# Substitutions in a nanobody against a BON domain-containing protein

An isoleucine on one of the target's helices offers a binder both a greasy side chain and a backbone open to hydrogen bonding. It belongs to a BON domain-containing protein from the Parcubacteria group.

Target sequence: MPQESQLADKIIRDQELIIGPVAWEQAQKVTGLRINIQSHEVDIEGDARDVLERLVAQYEKLFGKASREVCRDAVRPLLSQVPESDVPAVLR

Starting nanobody: QLQLVESGGGLVQAGGSMRLSCAASRNIDNYAMGWHRQAPGKQRELVAKIVDDFTILADSVKGRFTISRDNTKNTVYLQMNSLKVEDTAVYYCAAVDILTRETYWGQGTQVTVSS

Co-folded model of the target and the binder:
């Protein structure tokens, strides 16, 4: 799995721990995020920074700044493995 | 540790209503609160969740059940209307710490729906 797709995967799975399967339904609404519902494989098409930013925004609509903090916490252990150009400011 | 105590269960006739309460031992502002149930011989299943103002209901209970919370009392409610025999189960309160993702469970309360 590409490193930027690992960020998306971790965000979705951490949100799933909080809101259940709805986390995957929400992720499917994000343009540029390809999700295989059966395998839960996640791929990013296009600009990874823009797609990840939209993914965070999608969850933030549900329960605000707390959701954004979940996203940041989810990716924090992975950030050293991903090029800075792929990481939107909201995840730093 | 967060402690959860369910109450309000019991025996009710089909078509009736019942309200479950879940009292938390401390402030619940940063928790995703929910109800699960387990019928005899079946696996535990999600019934409802509430995170801030966002609510989720299982398809089997949509239109019949409502989840709500009163943060001033650290309490979550499950209003169950139009009860069916199939709703018979032990109902468990659950809390997920939004930041740590740690999950806490109550001991459960029995709901029995008689025909």
């Amino acid at each position: 799995m590409p490193q930027e797709s690992q960020l998306a995967d971790k965000i979705i799975r951490d949100q799933e721990l909080i809101i259940g399967p709805v986390a995957w339904e929400q992720a499917q609404k994000v343009t540029g995020l390809r999700i295989n519902i059966q395998s839960h494989e996640v791929d990013i098409e296009g600009d990874a920074r823009d797609v990840l930013e939209r993914l965070v925004a999608q969850y933030e609509k549900l329960f605000g700044k707390a959701s954004r903090e979940v996203c940041r916490d989810a990716v924090r252990p992975l950030l050293s493995q991903v090029p800075e150009s792929d990481v939107p400011a909201v995840l730093r | 540790q967060l402690q959860l105590v369910e109450s309000g269960g019991g025996l009710v006739q089909a078509g009736g209503s019942m309200r479950l309460s879940c009292a938390a031992s401390r402030n619940i502002d940063n928790y995703a609160m929910g109800w699960h149930r387990q019928a005899p011989g079946k696996q535990r299943e999600l019934v409802a969740k509430i995170v801030d103002d966002f609510t989720i209901l299982a398809d089997s209970v949509k239109g019949r059940f409502t989840i709500s919370r009163d943060n001033t009392k650290n309490t979550v409610y499950l209003q169950m209307n139009s009860l069916k025999v199939e709703d018979t189960a032990v109902y468990y309160c659950a809390a997920v710490d939004i930041l740590t993702r740690e999950t806490y469970w109550g001991q459960g309360t029995q709901v029995t729906v008689s025909s």

Every structure and every gain, loss or tie described here is computed, not measured. Numbering runs sequentially along each chain and follows no antibody scheme.

That isoleucine is target I18, part of a largely helical site that the nanobody meets with its binding loops, or CDRs. Each candidate is built on the working design, the best so far, which is initially the starting nanobody.

## A to V at position 32

Binder A32, in CDR1, only grazes target I18. The substitution seems to hurt predicted binding and is dropped. No reliable pose emerges, but a branched side chain may crowd this spot.

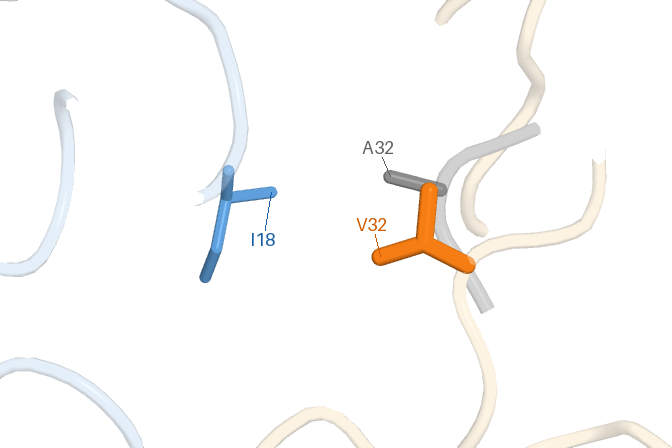
A to V at position 32 beside target I18, with the old side chain gray, the new one orange and the target blue. These views use one predicted model apiece and draw its polar contacts as dashes; the text counts only contacts that most of the models share.

## V to D at position 51 and V to L at position 96

Binder V51 in CDR2 rests against target F63, while V96 in CDR3 brushes target L17 and I18. If we introduce both substitutions, we see much looser predicted binding, so the working design stands. The complex cannot be modelled with confidence. Placing a charge against phenylalanine is a plausible cost, though this pair does not separate the two effects.

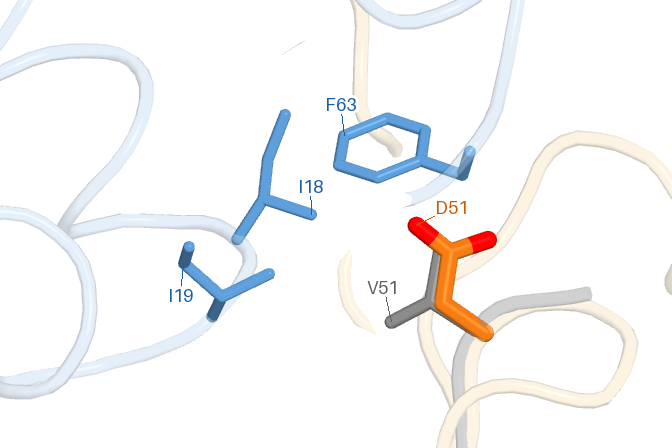
V to D at position 51, laid onto the earlier pose, with target I18, I19 and F63.

## R to G at position 101

Binder R101 in CDR3 forms salt bridges with target D14 and D73 and lies against L17 and I18, close to the like charge of K10. In the glycine variant, predicted recognition is far poorer, and arginine stays. There is no dependable pose. Glycine removes both the charge and the long hydrocarbon stem, and either could matter.

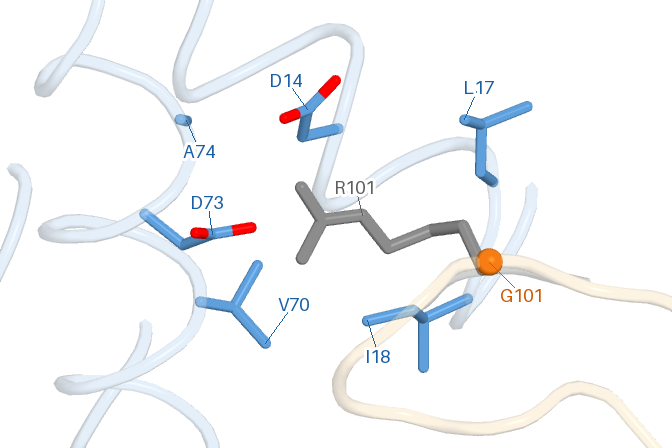
R to G at position 101, laid onto the earlier pose, with target D14, L17, I18 and D73.

## V to Y at position 96

Binder V96 makes only glancing contact with target L17 and I18. Compared with the working design, the tyrosine candidate shows a loss of predicted affinity and is set aside. Its placement is uncertain, but a large, rigid ring may not fit here.

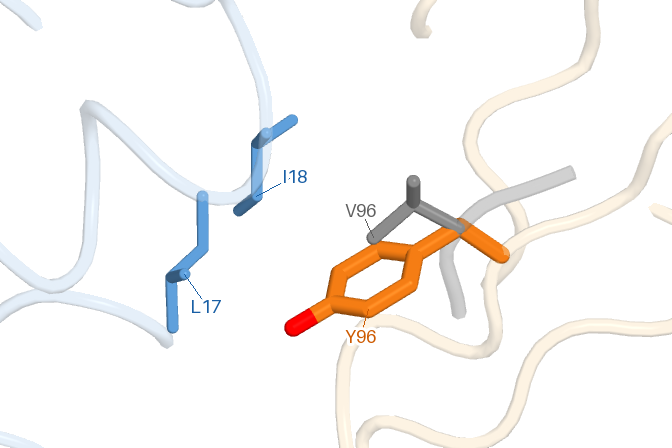
V to Y at position 96, with target L17 and I18.

## D to S at position 52 and F to Y at position 54

In CDR2, D52 just reaches target F63, and F54 sits against target I19 and L62. The resulting candidate is predicted to bind about as tightly as the working design, which is retained.

The pose shifts: S52 meets target L62, and Y54 meets Q26 and L62. Binder V51 gains target I19 and V22, while binder I56 trades I19 for P21 and R101 loses its packing against D14. These changes may roughly cancel.

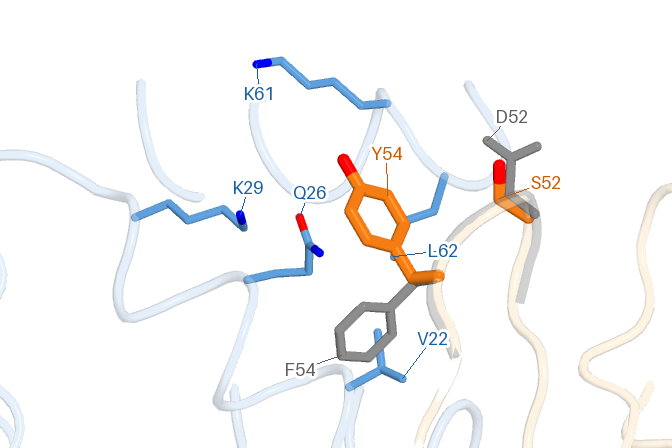
D to S at position 52 and F to Y at position 54 near target Q26 and L62, with the old binder laid onto the new pose.

## K to R at position 49 and F to W at position 54

Binder K49 in CDR2 hydrogen-bonds to the backbone of target I18 and touches I19, while F54 contacts target I19 and L62. This variant's predicted affinity is similar to the working design's, and neither substitution is kept. R49 preserves the hydrogen bond but loses I19, and W54 has the same partners as phenylalanine. The larger side chains apparently add little.

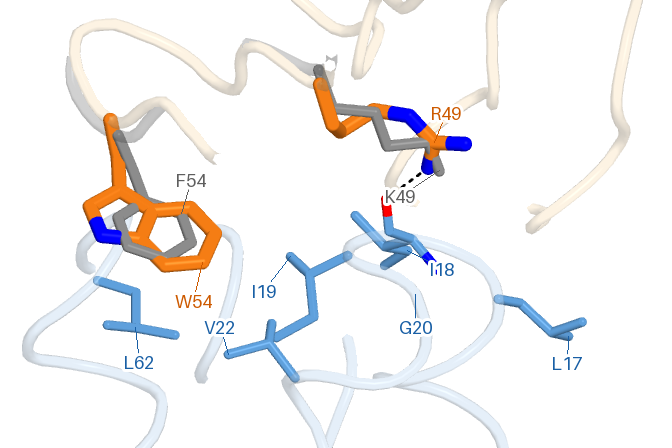
K to R at position 49 and F to W at position 54, with target I18, I19 and L62.

## F to Y at position 54 and I to M at position 98

Binder F54 lies against target I19 and L62, and I98 in CDR3 touches only target I18. The pair seems to help predicted binding, and both substitutions enter the working design.

Y54 now contacts target V22, L62 and F63. M98 keeps target I18 and extends to A66, S67 and V70. Binder N30, V51 and D52 settle against target A66, I19 and F63 respectively, while K49 and I56 draw back from I19. Methionine's flexible, unbranched chain plausibly reaches surface that isoleucine cannot, but neither substitution is tested alone, so the credit belongs to the pair.

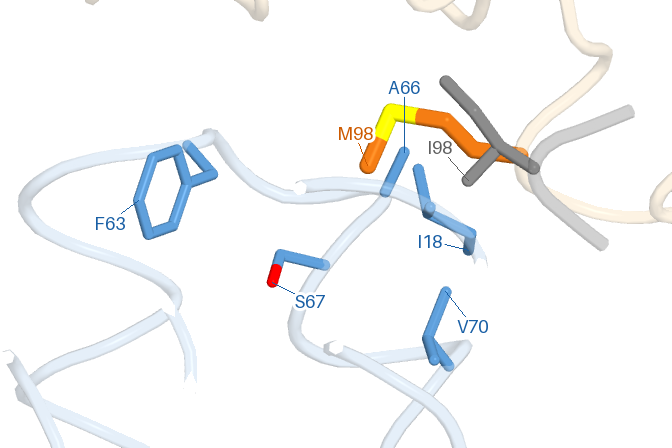
I to M at position 98, with target I18, F63, A66, S67 and V70.

## Y to W at position 54

Binder Y54 nestles among target V22, L62 and F63. If we introduce tryptophan, we see far looser predicted binding, so tyrosine stays. No trustworthy pose results. Tryptophan is tolerated in the earlier candidate with R49 and I98, which suggests that room for its double ring depends on the surrounding interface.

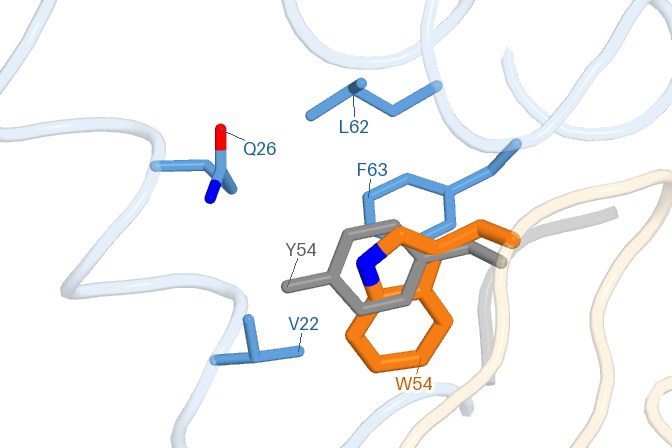
Y to W at position 54, with target V22, Q26, L62 and F63.

## I to F at position 56

Binder I56 in CDR2 now only skims target I19 and V22. In the phenylalanine variant, predicted recognition is much poorer, and the substitution is dropped. F56 reaches target P21, but binder N30 loses A66, D52 loses F63 and Y54 loses V22. Accommodating the ring probably disturbs packing elsewhere.

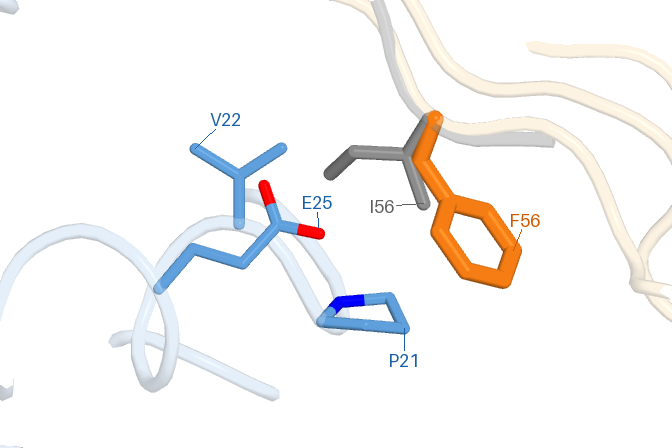
I to F at position 56 near target P21, V22 and E25, with the old binder laid onto the new pose.

## K to V at position 49 and R to V at position 101

Binder K49 hydrogen-bonds to the target I18 backbone, while R101 pairs with target D14 and leans on I18. Compared with the working design, this candidate shows a large loss of predicted affinity and is discarded. It has no convincing pose. Valine's side chain can supply neither polar interaction, a likely cause, although each substitution's share is unknown.

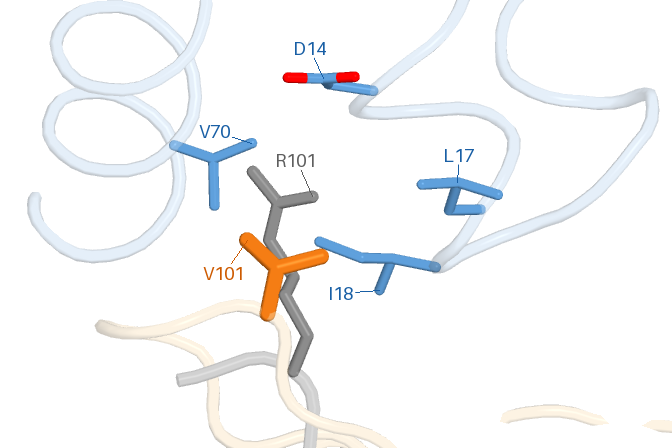
R to V at position 101, with target D14, L17, I18 and V70.

## N to I at position 30 and K to V at position 49

Binder N30 in CDR1 touches target A66, and K49 bonds to the backbone of target I18. With both replaced, the nanobody is predicted to be a looser binder, so the working design is unchanged.

In a shifted pose, I30 has no steady partner and V49 touches target I19. Binder L46 and I56 also gain I19, but V51 loses it, and D52 leaves target F63 and G64. The new greasy contacts seem not to repay the lost hydrogen bond and packing, though neither substitution can be blamed individually.

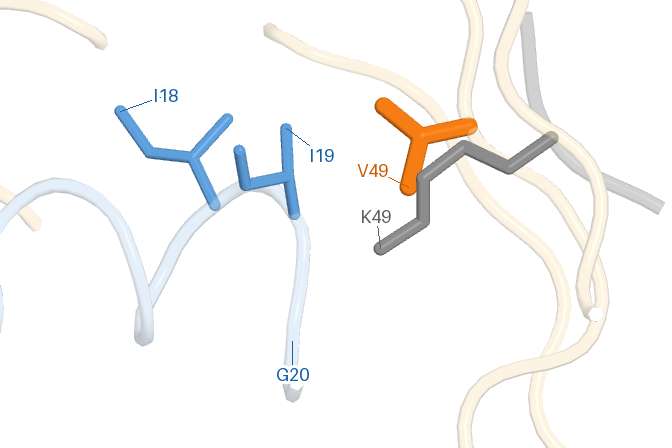
K to V at position 49, with target I18, I19 and G20.

## I to Y at position 56

Binder I56 lightly contacts target I19 and V22. The tyrosine variant's predicted affinity is far lower than the working design's, and isoleucine remains. No clear pose is found. Together with the phenylalanine result, this suggests that a light contact here does not mean room for a ring.

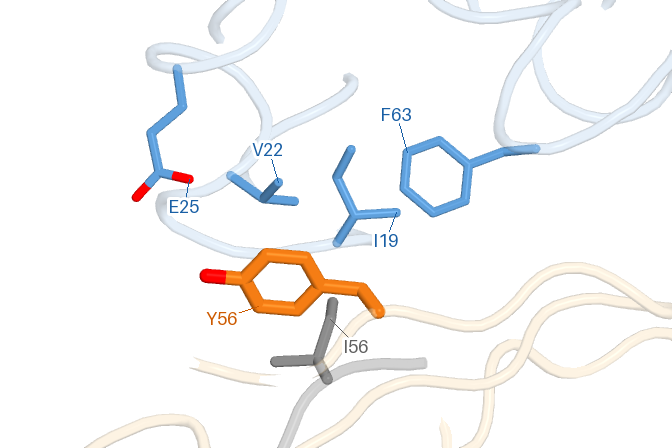
I to Y at position 56, with target I19, V22, E25 and F63.

## N to Q at position 30 and D to E at position 52

Binder N30 rests on target A66, and D52 on target F63 and G64. Lengthening each by a methylene seems to hurt predicted binding, and neither change is kept. Q30 and E52 retain the same partners, so the contacts do not explain the loss.

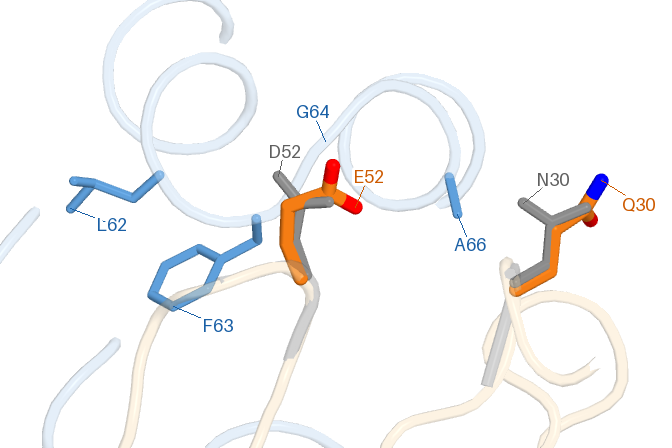
N to Q at position 30 and D to E at position 52, with target F63, G64 and A66.

## R to W at position 101

Binder R101 makes a salt bridge to target D14 and lies along I18. If we introduce tryptophan, we see much looser predicted binding, and arginine is retained. The pose is unresolved. Since glycine and valine candidates also fare badly, the missing positive charge is a likelier explanation than size alone.

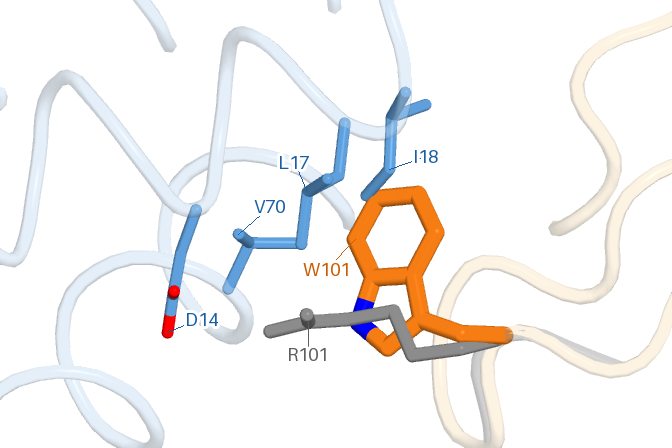
R to W at position 101, laid onto the earlier pose, with target D14, L17, I18 and V70.

## V to L at position 96

Binder V96 has no steady target contact in the working design. In the leucine variant, predicted recognition improves, and the substitution is carried forward.

L96 reaches target I18, probably bridging a small gap without tyrosine's bulk. This points to aspartate at position 51 as the trouble in the earlier pair containing L96, although the background has since changed.

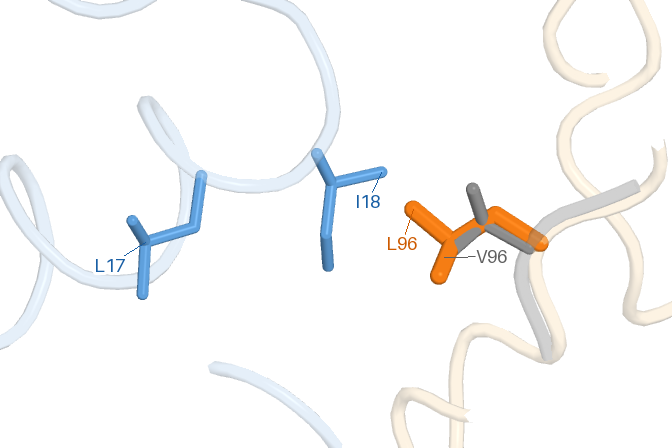
V to L at position 96, with target L17 and I18.

## D to N at position 52

Binder D52 sits against target F63 and the loop residue G64. Compared with the working design, the asparagine candidate shows a gain in predicted affinity and is adopted.

N52 keeps both contacts and adds a hydrogen bond to the backbone of target L62. Its amide can donate to a backbone carbonyl, as the carboxylates of aspartate and glutamate cannot, which likely explains the gain.

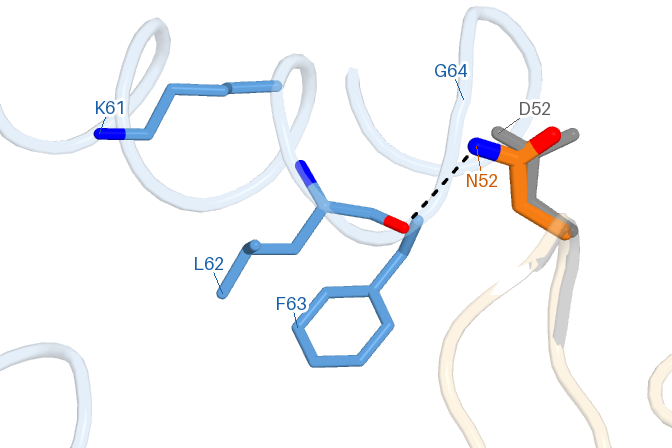
D to N at position 52, with target K61, L62, F63 and G64.

## The final design and what the target favors

The best design overall carries D to N at position 52, F to Y at position 54, V to L at position 96 and I to M at position 98. It is predicted to bind far better than the starting nanobody, with a confidently modelled interface.

Final sequence: QLQLVESGGGLVQAGGSMRLSCAASRNIDNYAMGWHRQAPGKQRELVAKIVNDYTILADSVKGRFTISRDNTKNTVYLQMNSLKVEDTAVYYCAALDMLTRETYWGQGTQVTVSS

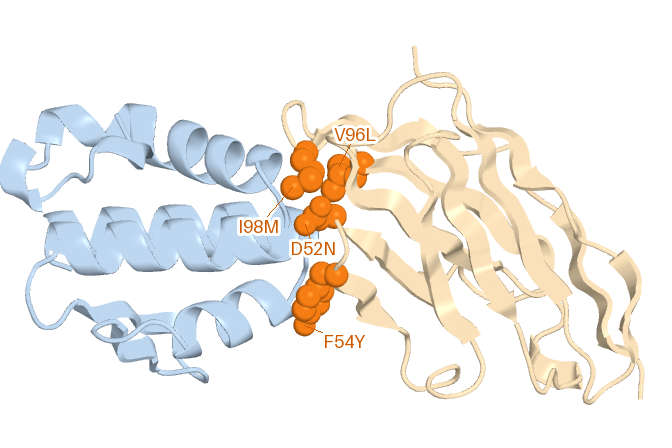
The whole final complex, with the target pale blue, the binder pale orange and side chains that differ from the start as orange spheres.

The predictions favor a binder that surrounds target I18. Flexible hydrophobic side chains suit binder positions 96 and 98, with M98 extending to target A66, S67 and V70. Position 49 appears to want a long hydrogen-bond donor for the I18 backbone, and position 101 an arginine that covers I18 while pairing with target D14.

Around target L62 and F63, they favor a small hydrophobic residue at binder position 51, a short amide at 52 and tyrosine at 54, the last in company with M98. Binder N30 and L99 complete the interface against target A66 and E69.

The predictions argue against replacing R101, putting valine at 32, placing aromatic rings at 56 or 96, and using tryptophan at 54 alongside M98. Less certainly, because the evidence comes from pairs, they also disfavor a negative charge at 51, valine at 49 and longer side chains at 30 and 52.